# Mutating a nanobody against a Parvibium lacunae tautomerase family protein

The target was a tautomerase family protein from Parvibium lacunae, possibly a single domain of it.

Target sequence: MMMALVRVDFHESRPPDFQEKIGEIITQVMREVLKVPDAENYVIAEAHSHTAVCHQPGVLDDAQRAQIVFIQITLNQGRTTDLKQAFYAELKQRMQEQLGVSTSAIYINLVEVDRANWAFA

Starting nanobody, numbered sequentially rather than by an antibody scheme: QVQLQESGGGLVQAGGSLRLSCAASGSISSANTVGWYRQAPGKQREFVAISTRHRKFYAGSVKGRFTISRDNAKNTVYLQMNSLEPEDTAVYYCNVFLNKEDYWGQGTQVTVSA

Predicted complex (target, then binder):
Amino acid sequence: MMMALVRVDFHESRPPDFQEKIGEIITQVMREVLKVPDAENYVIAEAHSHTAVCHQPGVLDDAQRAQIVFIQITLNQGRTTDLKQAFYAELKQRMQEQLGVSTSAIYINLVEVDRANWAFA
Amino acid sequence: QVQLQESGGGLVQAGGSLRLSCAASGSISSANTVGWYRQAPGKQREFVAISTRHRKFYAGSVKGRFTISRDNAKNTVYLQMNSLEPEDTAVYYCNVFLNKEDYWGQGTQVTVSA
């Protein structure tokens, strides 16, 4: 059973349909590249106010904060480094093409866990 | 809906080459992603090569030796396998992602003798 939990966090200035579109793109690439089925993929996408992104003074300006997209995906371990690199590259490319998100603004973190660490399936 | 049939497998001596073909029963021109996977006895199916509309990705163990390609006019996906090693012995499966669905072939055996 392939289980995945996705958090997508971005600035509230993104277009009104950004939340739906980015979730759809992430899910498609996860299915195509990582082979995670839609029925086992849970996505939460949330817009945040400007002050929710906390950084040390001088690290990011207001424009940079408005552009950042954080994507954290918890999934089962076992995928190779090469497959994960393919996933990052393809996801970033599609986000740029379809949503106009700069690839330098996209932060992706895979959190790999043991199958035993899930309790809802 | 779409059926996939692999061919081109067989027995080959180490250092040799094979070209696998995957014929689709319908058009694959709109498929975003095509790929080849393999499964050795007692192991899980593993990624070998993936071609998206942007670029090609390969498992580290086959980089420089294998090349994925496709011919949309013939509805066929290929895997050129050069410099074959005994560790490449496996059943090779074609994969096409089309219309939000994954399609898989039945597999073709590749056996590389020392």

All structures and effects on binding described here came from computational prediction, not from laboratory measurement.

## Design 1: Phe57 to Met, Asn95 to Ser, Phe97 to Tyr

In the starting binder, Phe57 of CDR2 rested on the target's Ala86 and Ala89. In CDR3, Asn95 hydrogen-bonded to target Lys35, and Phe97 lay against target Arg31 and Glu32. With Met, Ser and Tyr in their respective places, predicted engagement with the target faded.

Tyr97 added a hydrogen bond to Arg31, but Met57 lost Ala89 and Ser95 scarcely reached Lys35. Those losses may have outweighed the gain. The starting nanobody remained the parent sequence, the base for further mutations.

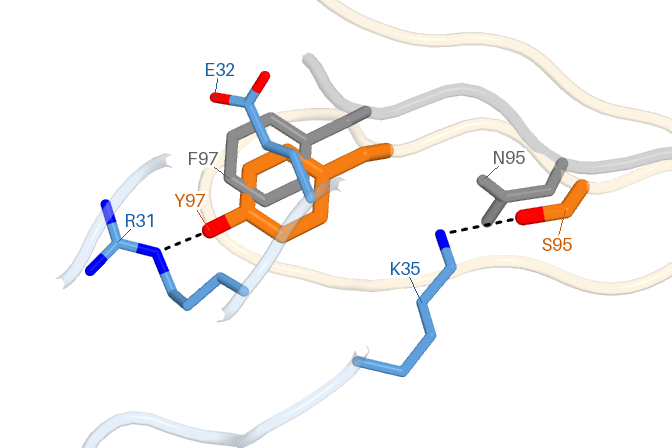
Phe97 to Tyr and Asn95 to Ser beside target Arg31, Glu32 and Lys35, with old side chains gray, new ones orange and target residues blue. Throughout, dashed lines are the polar contacts of just the one model drawn; the text follows the consensus of the predictions, so the two can differ.

## Design 2: Asn32 to Pro, Ile50 to Thr, Asn95 to Ser

Ser95 was tried again, with Pro replacing CDR1's Asn32, which grazed target Glu32 and Arg94, and Thr replacing CDR2's Ile50, which grazed target Val33 and Leu83. This set was predicted to underperform the parent sequence by a wide margin.

No reliable binding arrangement emerged. Proline restricts the backbone and may have distorted CDR1, but its effect could not be separated from the others.

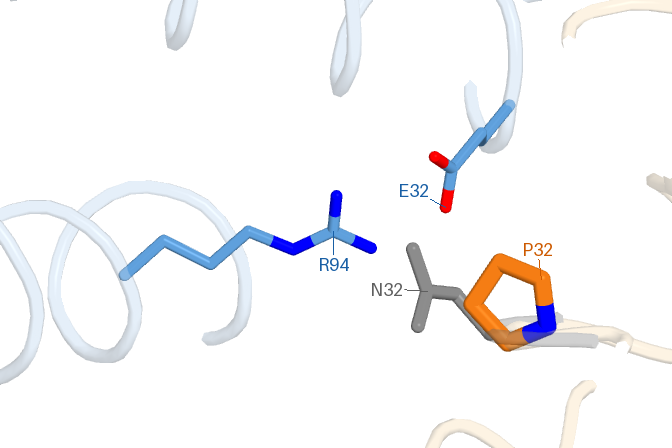
Asn32 to Pro near target Glu32 and Arg94.

## Design 3: Asn32 to Lys, Asp102 to Tyr

The binder's Asn32 became Lys, while Asp102, a CDR3 residue salt-bridged to target Lys35, became Tyr. The modelled interaction suffered severely.

The binder could not be placed with confidence. Neutral tyrosine cannot keep a salt bridge, which offered one explanation, though Lys32 may also have contributed.

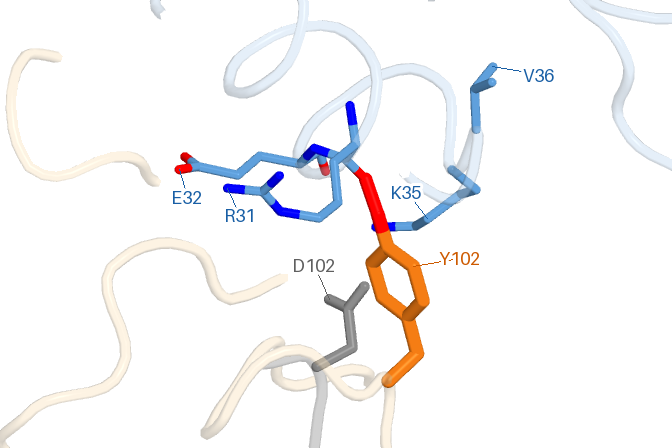
Asp102 to Tyr among target Arg31, Glu32, Lys35 and Val36.

## Design 4: Phe97 to Arg

The binder's Phe97, whose ring covered target Arg31 and Glu32, was changed alone to Arg. Predicted engagement fell sharply.

There was no trustworthy complex to inspect, but a long, positive side chain would plausibly be repelled by Arg31, despite the acidic Glu32 next door.

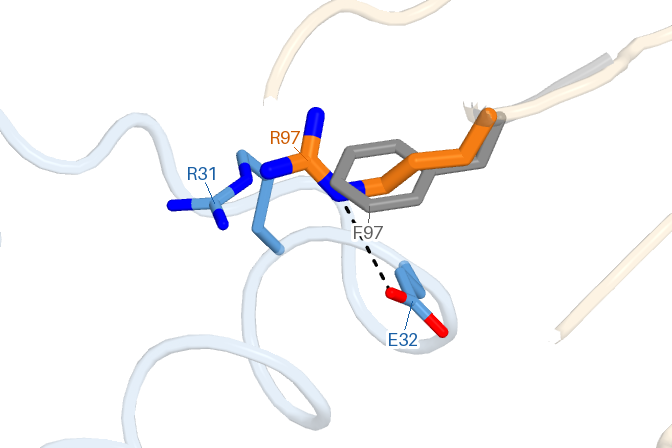
Phe97 to Arg beside target Arg31 and Glu32.

## Design 5: Asp102 to Glu

The binder's Asp102, paired with target Lys35, was lengthened by one methylene group to Glu. The variant outperformed the parent sequence in the prediction, and Glu102 was carried forward.

The salt bridge persisted, and hydrogen bonds appeared from binder Tyr37 to Lys35 and from binder Thr33 to target Arg94. The extra reach may have preserved the charge pair while letting the surrounding interface settle more comfortably.

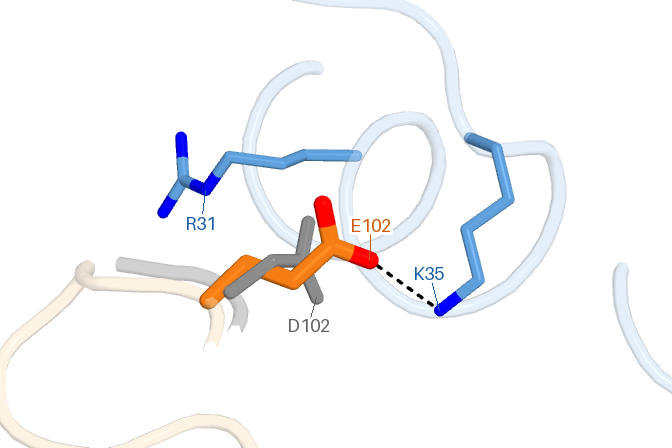
Asp102 to Glu with target Arg31 and Lys35.

## Design 6: His54 to Ser, Phe97 to Asp, Leu98 to Ile

His54 in CDR2, which hydrogen-bonded to target Glu90 and Glu97 and leaned on Gln93, became Ser. In CDR3, Phe97 became Asp, and Leu98, which had no stable target contact, became Ile. The computed interaction suffered.

Ser54 bonded only to Gln93, and the hydrogen bonds gained in design 5 disappeared. Asp97 formed a salt bridge with target Arg31 but sat near the like-charged Glu32. Serine was probably too short to replace histidine's contacts, although no mutation was isolated.

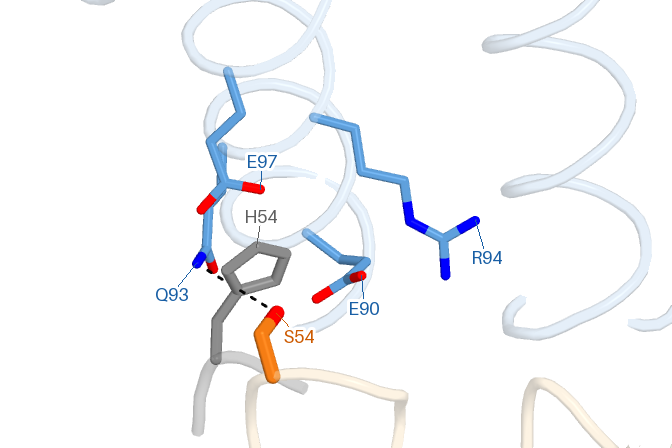
His54 to Ser facing target Glu90, Gln93, Arg94 and Glu97.

## Design 7: Phe97 to Met

Flexible, nonpolar Met replaced the binder's Phe97 ring over target Arg31 and Glu32. Engagement was predicted to weaken.

Met97 touched the same residues, but the bonds from binder Thr33 and Tyr37 to target Arg94 and Lys35 were lost, while other contacts formed. Hydrophobic character alone apparently did not reproduce the ring's fit.

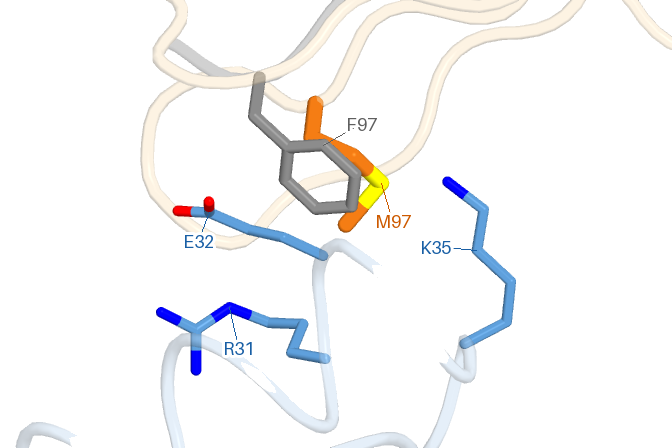
Phe97 to Met near target Arg31, Glu32 and Lys35.

## Design 8: Thr33 to Asp, Phe97 to Arg

Thr33 in CDR1, hydrogen-bonded to target Glu32 and Arg94, became Asp, and the binder's Phe97 again became Arg. The pair's computed standing was far below the parent sequence.

No dependable placement was found. Arg97 had already been damaging alone, and Asp33 may have added repulsion from Glu32.

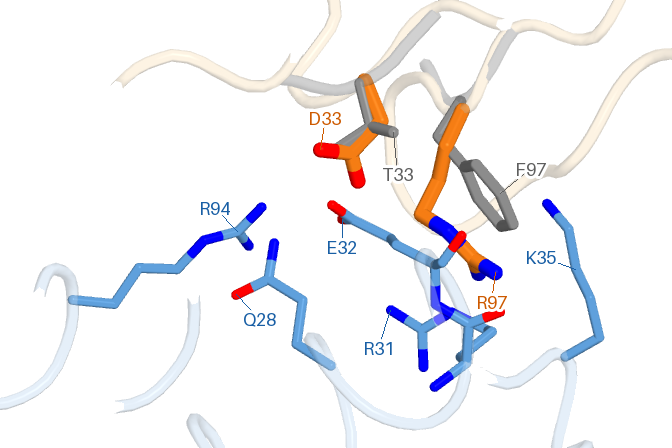
Phe97 to Arg and Thr33 to Asp, laid onto the parent's pose, near target Arg31, Glu32, Lys35 and Arg94.

## Design 9: Tyr58 to Lys, Ala59 to Ile, Phe97 to Glu

Tyr58 and Ala59 in CDR2, which only brushed target Asp82, became Lys and Ile, while Glu replaced the binder's Phe97. The predicted interaction deteriorated greatly.

The binding geometry was too uncertain to explain why. The new glutamate might have come too near target Glu32, or the other mutations might have disturbed CDR2.

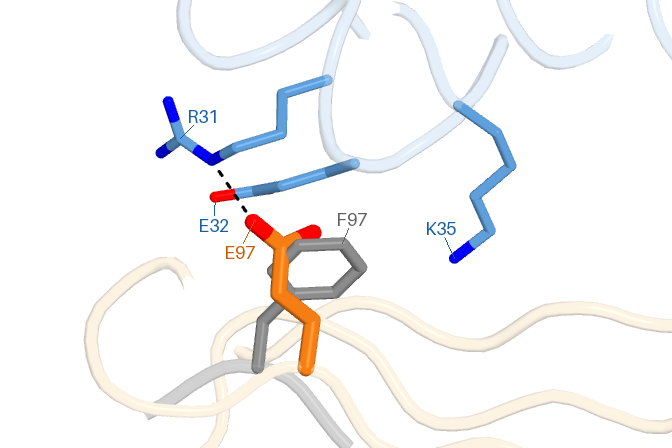
Phe97 to Glu beside target Arg31, Glu32 and Lys35.

## Design 10: Ile50 to Leu, Phe97 to Lys

The binder's Ile50, in marginal contact with target Val33 and Leu83, became Leu, and its Phe97 became Lys. Expected engagement dropped steeply.

The complex had no convincing arrangement. As with Arg97, a positive charge beside target Arg31 was a reasonable suspect, though Leu50 could not be cleared.

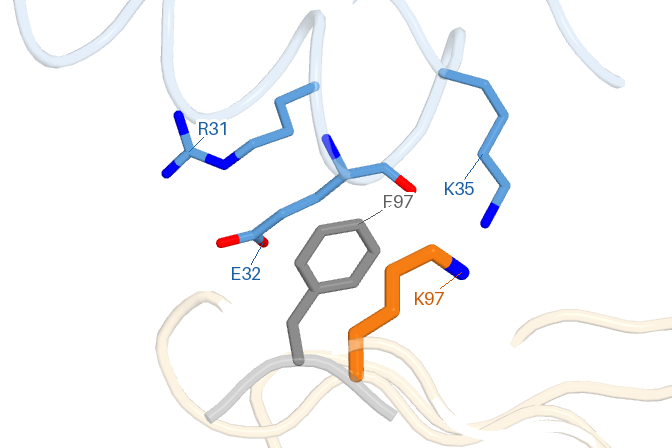
Phe97 to Lys beside target Arg31, Glu32 and Lys35.

## Design 11: His54 to Arg, Phe57 to Tyr, Phe97 to Asp

Arg replaced the binder's His54, which bonded to target Glu90 and Glu97. Tyr replaced Phe57 over target Ala86 and Ala89, and Asp replaced Phe97 over target Arg31 and Glu32. The set was predicted to outperform the parent sequence, and all three mutations were kept.

Arg54 formed a salt bridge with target Glu97. Tyr57 retained both alanine contacts and added hydrogen bonds to Glu90, including its backbone, while binder Arg55 also paired with Glu90. Asp97 again bridged to Arg31 near Glu32, and binder Thr33 and Tyr37 lost their hydrogen bonds. Because Asp97 had also appeared in the weaker design 6, the gain plausibly came from CDR2 better complementing the acidic helix, but no single mutation could be credited.

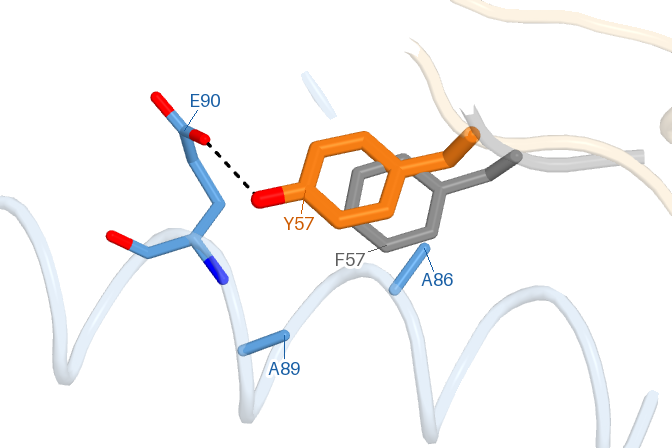
Phe57 to Tyr against target Ala86, Ala89 and Glu90.

## Design 12: Thr33 to Val, Arg55 to Asn, Lys100 to Asn

Arg55 in CDR2 bridged to target Glu90 and Glu97 and lay on Gln93, close to the positive Arg94. It became Asn, as did CDR3's Lys100, which touched target Arg31. Binder Thr33, against target Glu32, became Val. The modelled interaction suffered.

Asn55 hydrogen-bonded to Gln93 and Asn100 to Arg31, while Val33 still touched Glu32. Binder Arg54 now paired with Glu90 but approached Arg94, and Tyr57 lost its bond to the Glu90 backbone. This rearrangement may have cost more than the new bonds supplied.

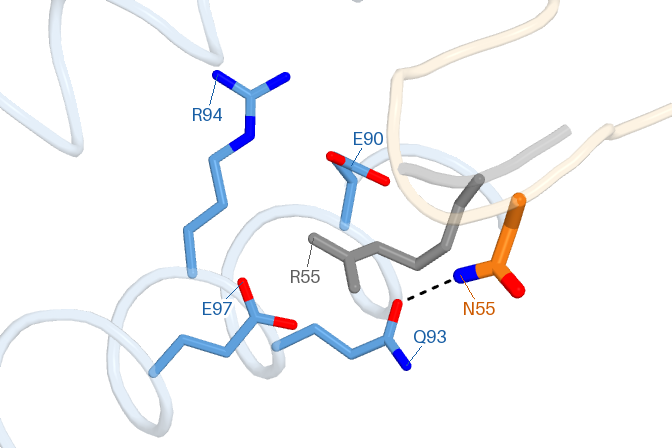
Arg55 to Asn among target Glu90, Gln93, Arg94 and Glu97.

## Design 13: Arg55 to Leu, Glu101 to Lys

The binder's salt-bridging Arg55 became Leu, and Glu101 in CDR3, without a lasting target contact, became Lys. Predicted engagement remained about steady, and the parent sequence was retained.

Leu55 lay on target Gln93, Lys101 found no regular partner, and binder Thr33 regained its bond to target Glu32. Arginine's salt bridges thus seemed dispensable, perhaps because repulsion from target Arg94 had offset them.

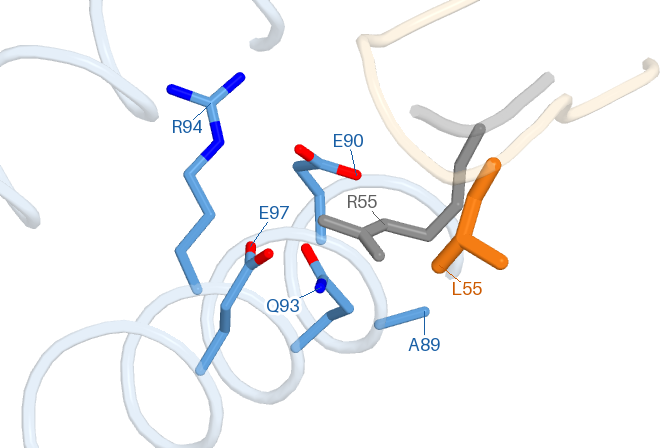
Arg55 to Leu near target Glu90, Gln93, Arg94 and Glu97.

## Design 14: Thr33 to Ser, Ile50 to Val, Tyr57 to Trp

The binder's Thr33 and Ile50, resting on target Glu32 and Val33 respectively, shrank to Ser and Val. Its Tyr57, bonded to target Glu90, grew to Trp. The computed interaction suffered heavily.

The binder's position became uncertain. Tryptophan lacks tyrosine's hydroxyl and may have been too bulky for the helix face, while the smaller residues may have loosened packing.

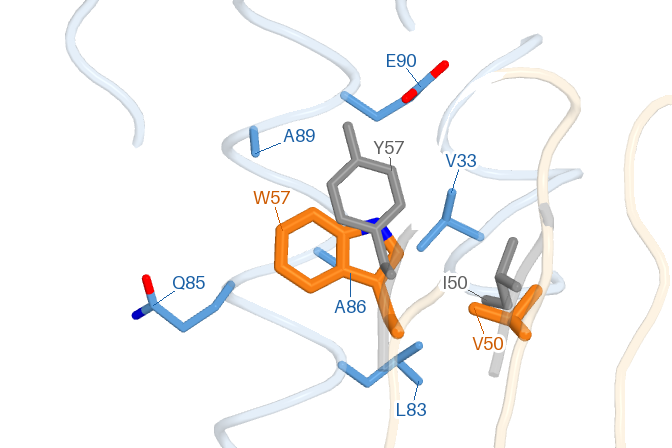
Tyr57 to Trp and Ile50 to Val near target Val33, Leu83, Ala86, Ala89 and Glu90.

## Design 15: Ala31 to Ser, Arg55 to Leu

Leu again replaced the binder's Arg55 amid target Glu90, Arg94 and Glu97, this time with Ser replacing Ala31, a CDR1 residue lacking stable target contacts. Engagement was predicted to intensify, and both mutations entered the parent sequence.

Leu55 and binder Arg54 both rested on target Gln93, and binder Thr33 recovered its bond to target Glu32. Removing a positive charge near Arg94 may have helped, yet Leu55 had brought no net gain in design 13. The difference presumably lay with Ser31 or Lys101, but neither touched the target consistently, so the contacts left it unexplained.

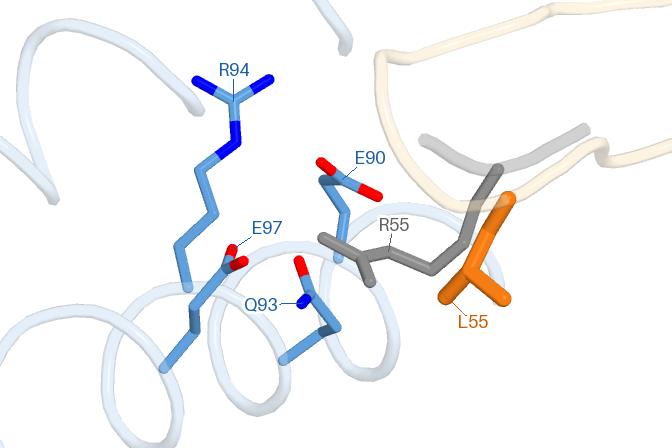
Arg55 to Leu facing target Glu90, Gln93, Arg94 and Glu97.

## Design 16: Arg54 to Ser, Leu55 to Arg, Glu102 to Asp

The binder's Arg54, paired with target Glu97, became Ser. Leu55, on target Gln93, reverted to Arg, and Glu102, against target Arg31 and Lys35, reverted to Asp. This set underperformed the parent sequence in the prediction.

Ser54 made no persistent contact, and Arg55 bonded to Gln93 without replacing the bridge to Glu97. Asp102 held Lys35 but no longer reached Arg31. Shorter reach at binder positions 54 and 102 was a likely contributor.

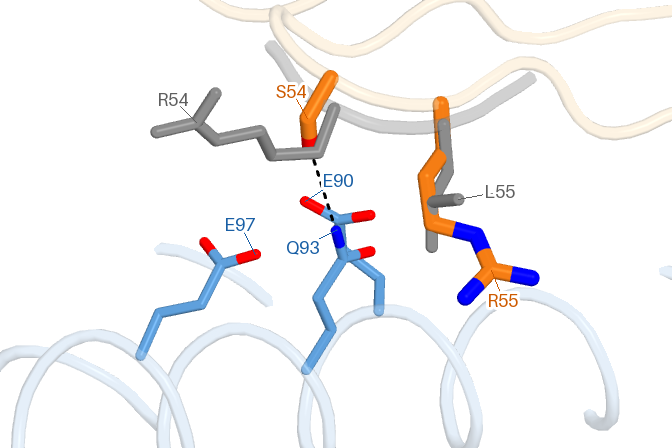
Leu55 to Arg and Arg54 to Ser beside target Glu90, Gln93 and Glu97.

## Design 17: Thr33 to Val, Tyr57 to Arg

The binder's Thr33, hydrogen-bonded to target Glu32, became Val, and its Tyr57, spanning target Ala86, Ala89 and Glu90, became Arg. The predicted interaction suffered greatly.

Val33 touched Glu32 but had no hydroxyl to bond with it. Arg57 kept only Ala86, and binder Leu55 came off target Gln93. Losing the ring and its hydrogen bonds probably mattered, though Val33 may have shared the blame.

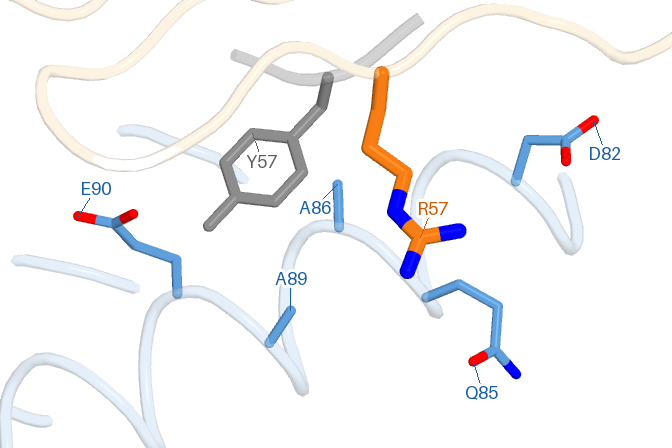
Tyr57 to Arg near target Asp82, Gln85, Ala86, Ala89 and Glu90.

## The best design and what the target wanted

Design 15 was the best overall, with a confidently modelled interface and a predicted standing far above the start. It carried Ala31 to Ser, His54 to Arg, Arg55 to Leu, Phe57 to Tyr, Phe97 to Asp and Asp102 to Glu.

Final sequence: QVQLQESGGGLVQAGGSLRLSCAASGSISSSNTVGWYRQAPGKQREFVAISTRRLKYYAGSVKGRFTISRDNAKNTVYLQMNSLEPEDTAVYYCNVDLNKEEYWGQGTQVTVSA

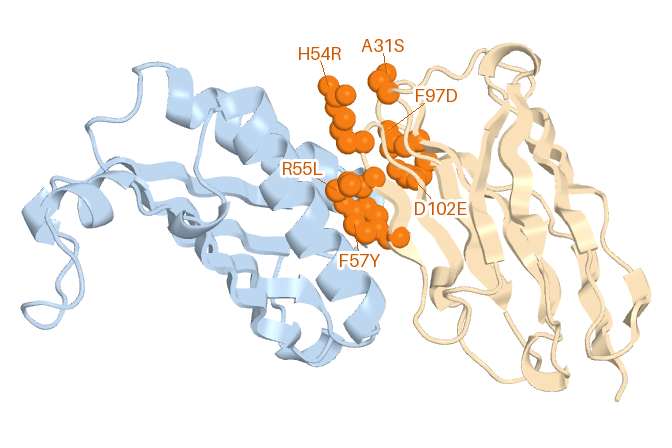
The whole final complex, with the target pale blue, the binder pale orange and side chains that differ from the start as orange spheres.

Along the target helix from Ala86 to Glu97, the predictions favored a CDR2 with Tyr57 to cover the alanines and bond to Glu90, a long, positive Arg54 to reach Glu97, and a nonpolar Leu55 against Gln93. These preferences all came from combined mutations. Binder Thr52 also bonded to Glu90, and framework Phe47 and Gly60 held the target's Asp82 region, though none of these was varied.

Around target Lys35, the predictions favored an acid at binder position 102, with Glu over Asp the only improvement isolated to one mutation. Binder Tyr37, Asn95 and Trp104 completed that site. Nearby, the best design kept Thr33 bonded to target Glu32 and Ile50 against target Val33, and every set that changed either fared worse.

Binder position 97, facing target Arg31 and Glu32, accommodated Phe or, in suitable company, a short, acidic Asp. The predictions argued against Met there, and against sets that shortened residue 54 or 95 or put Met, Trp or Arg at 57. Most clearly, they favored keeping positive charge away from binder position 97.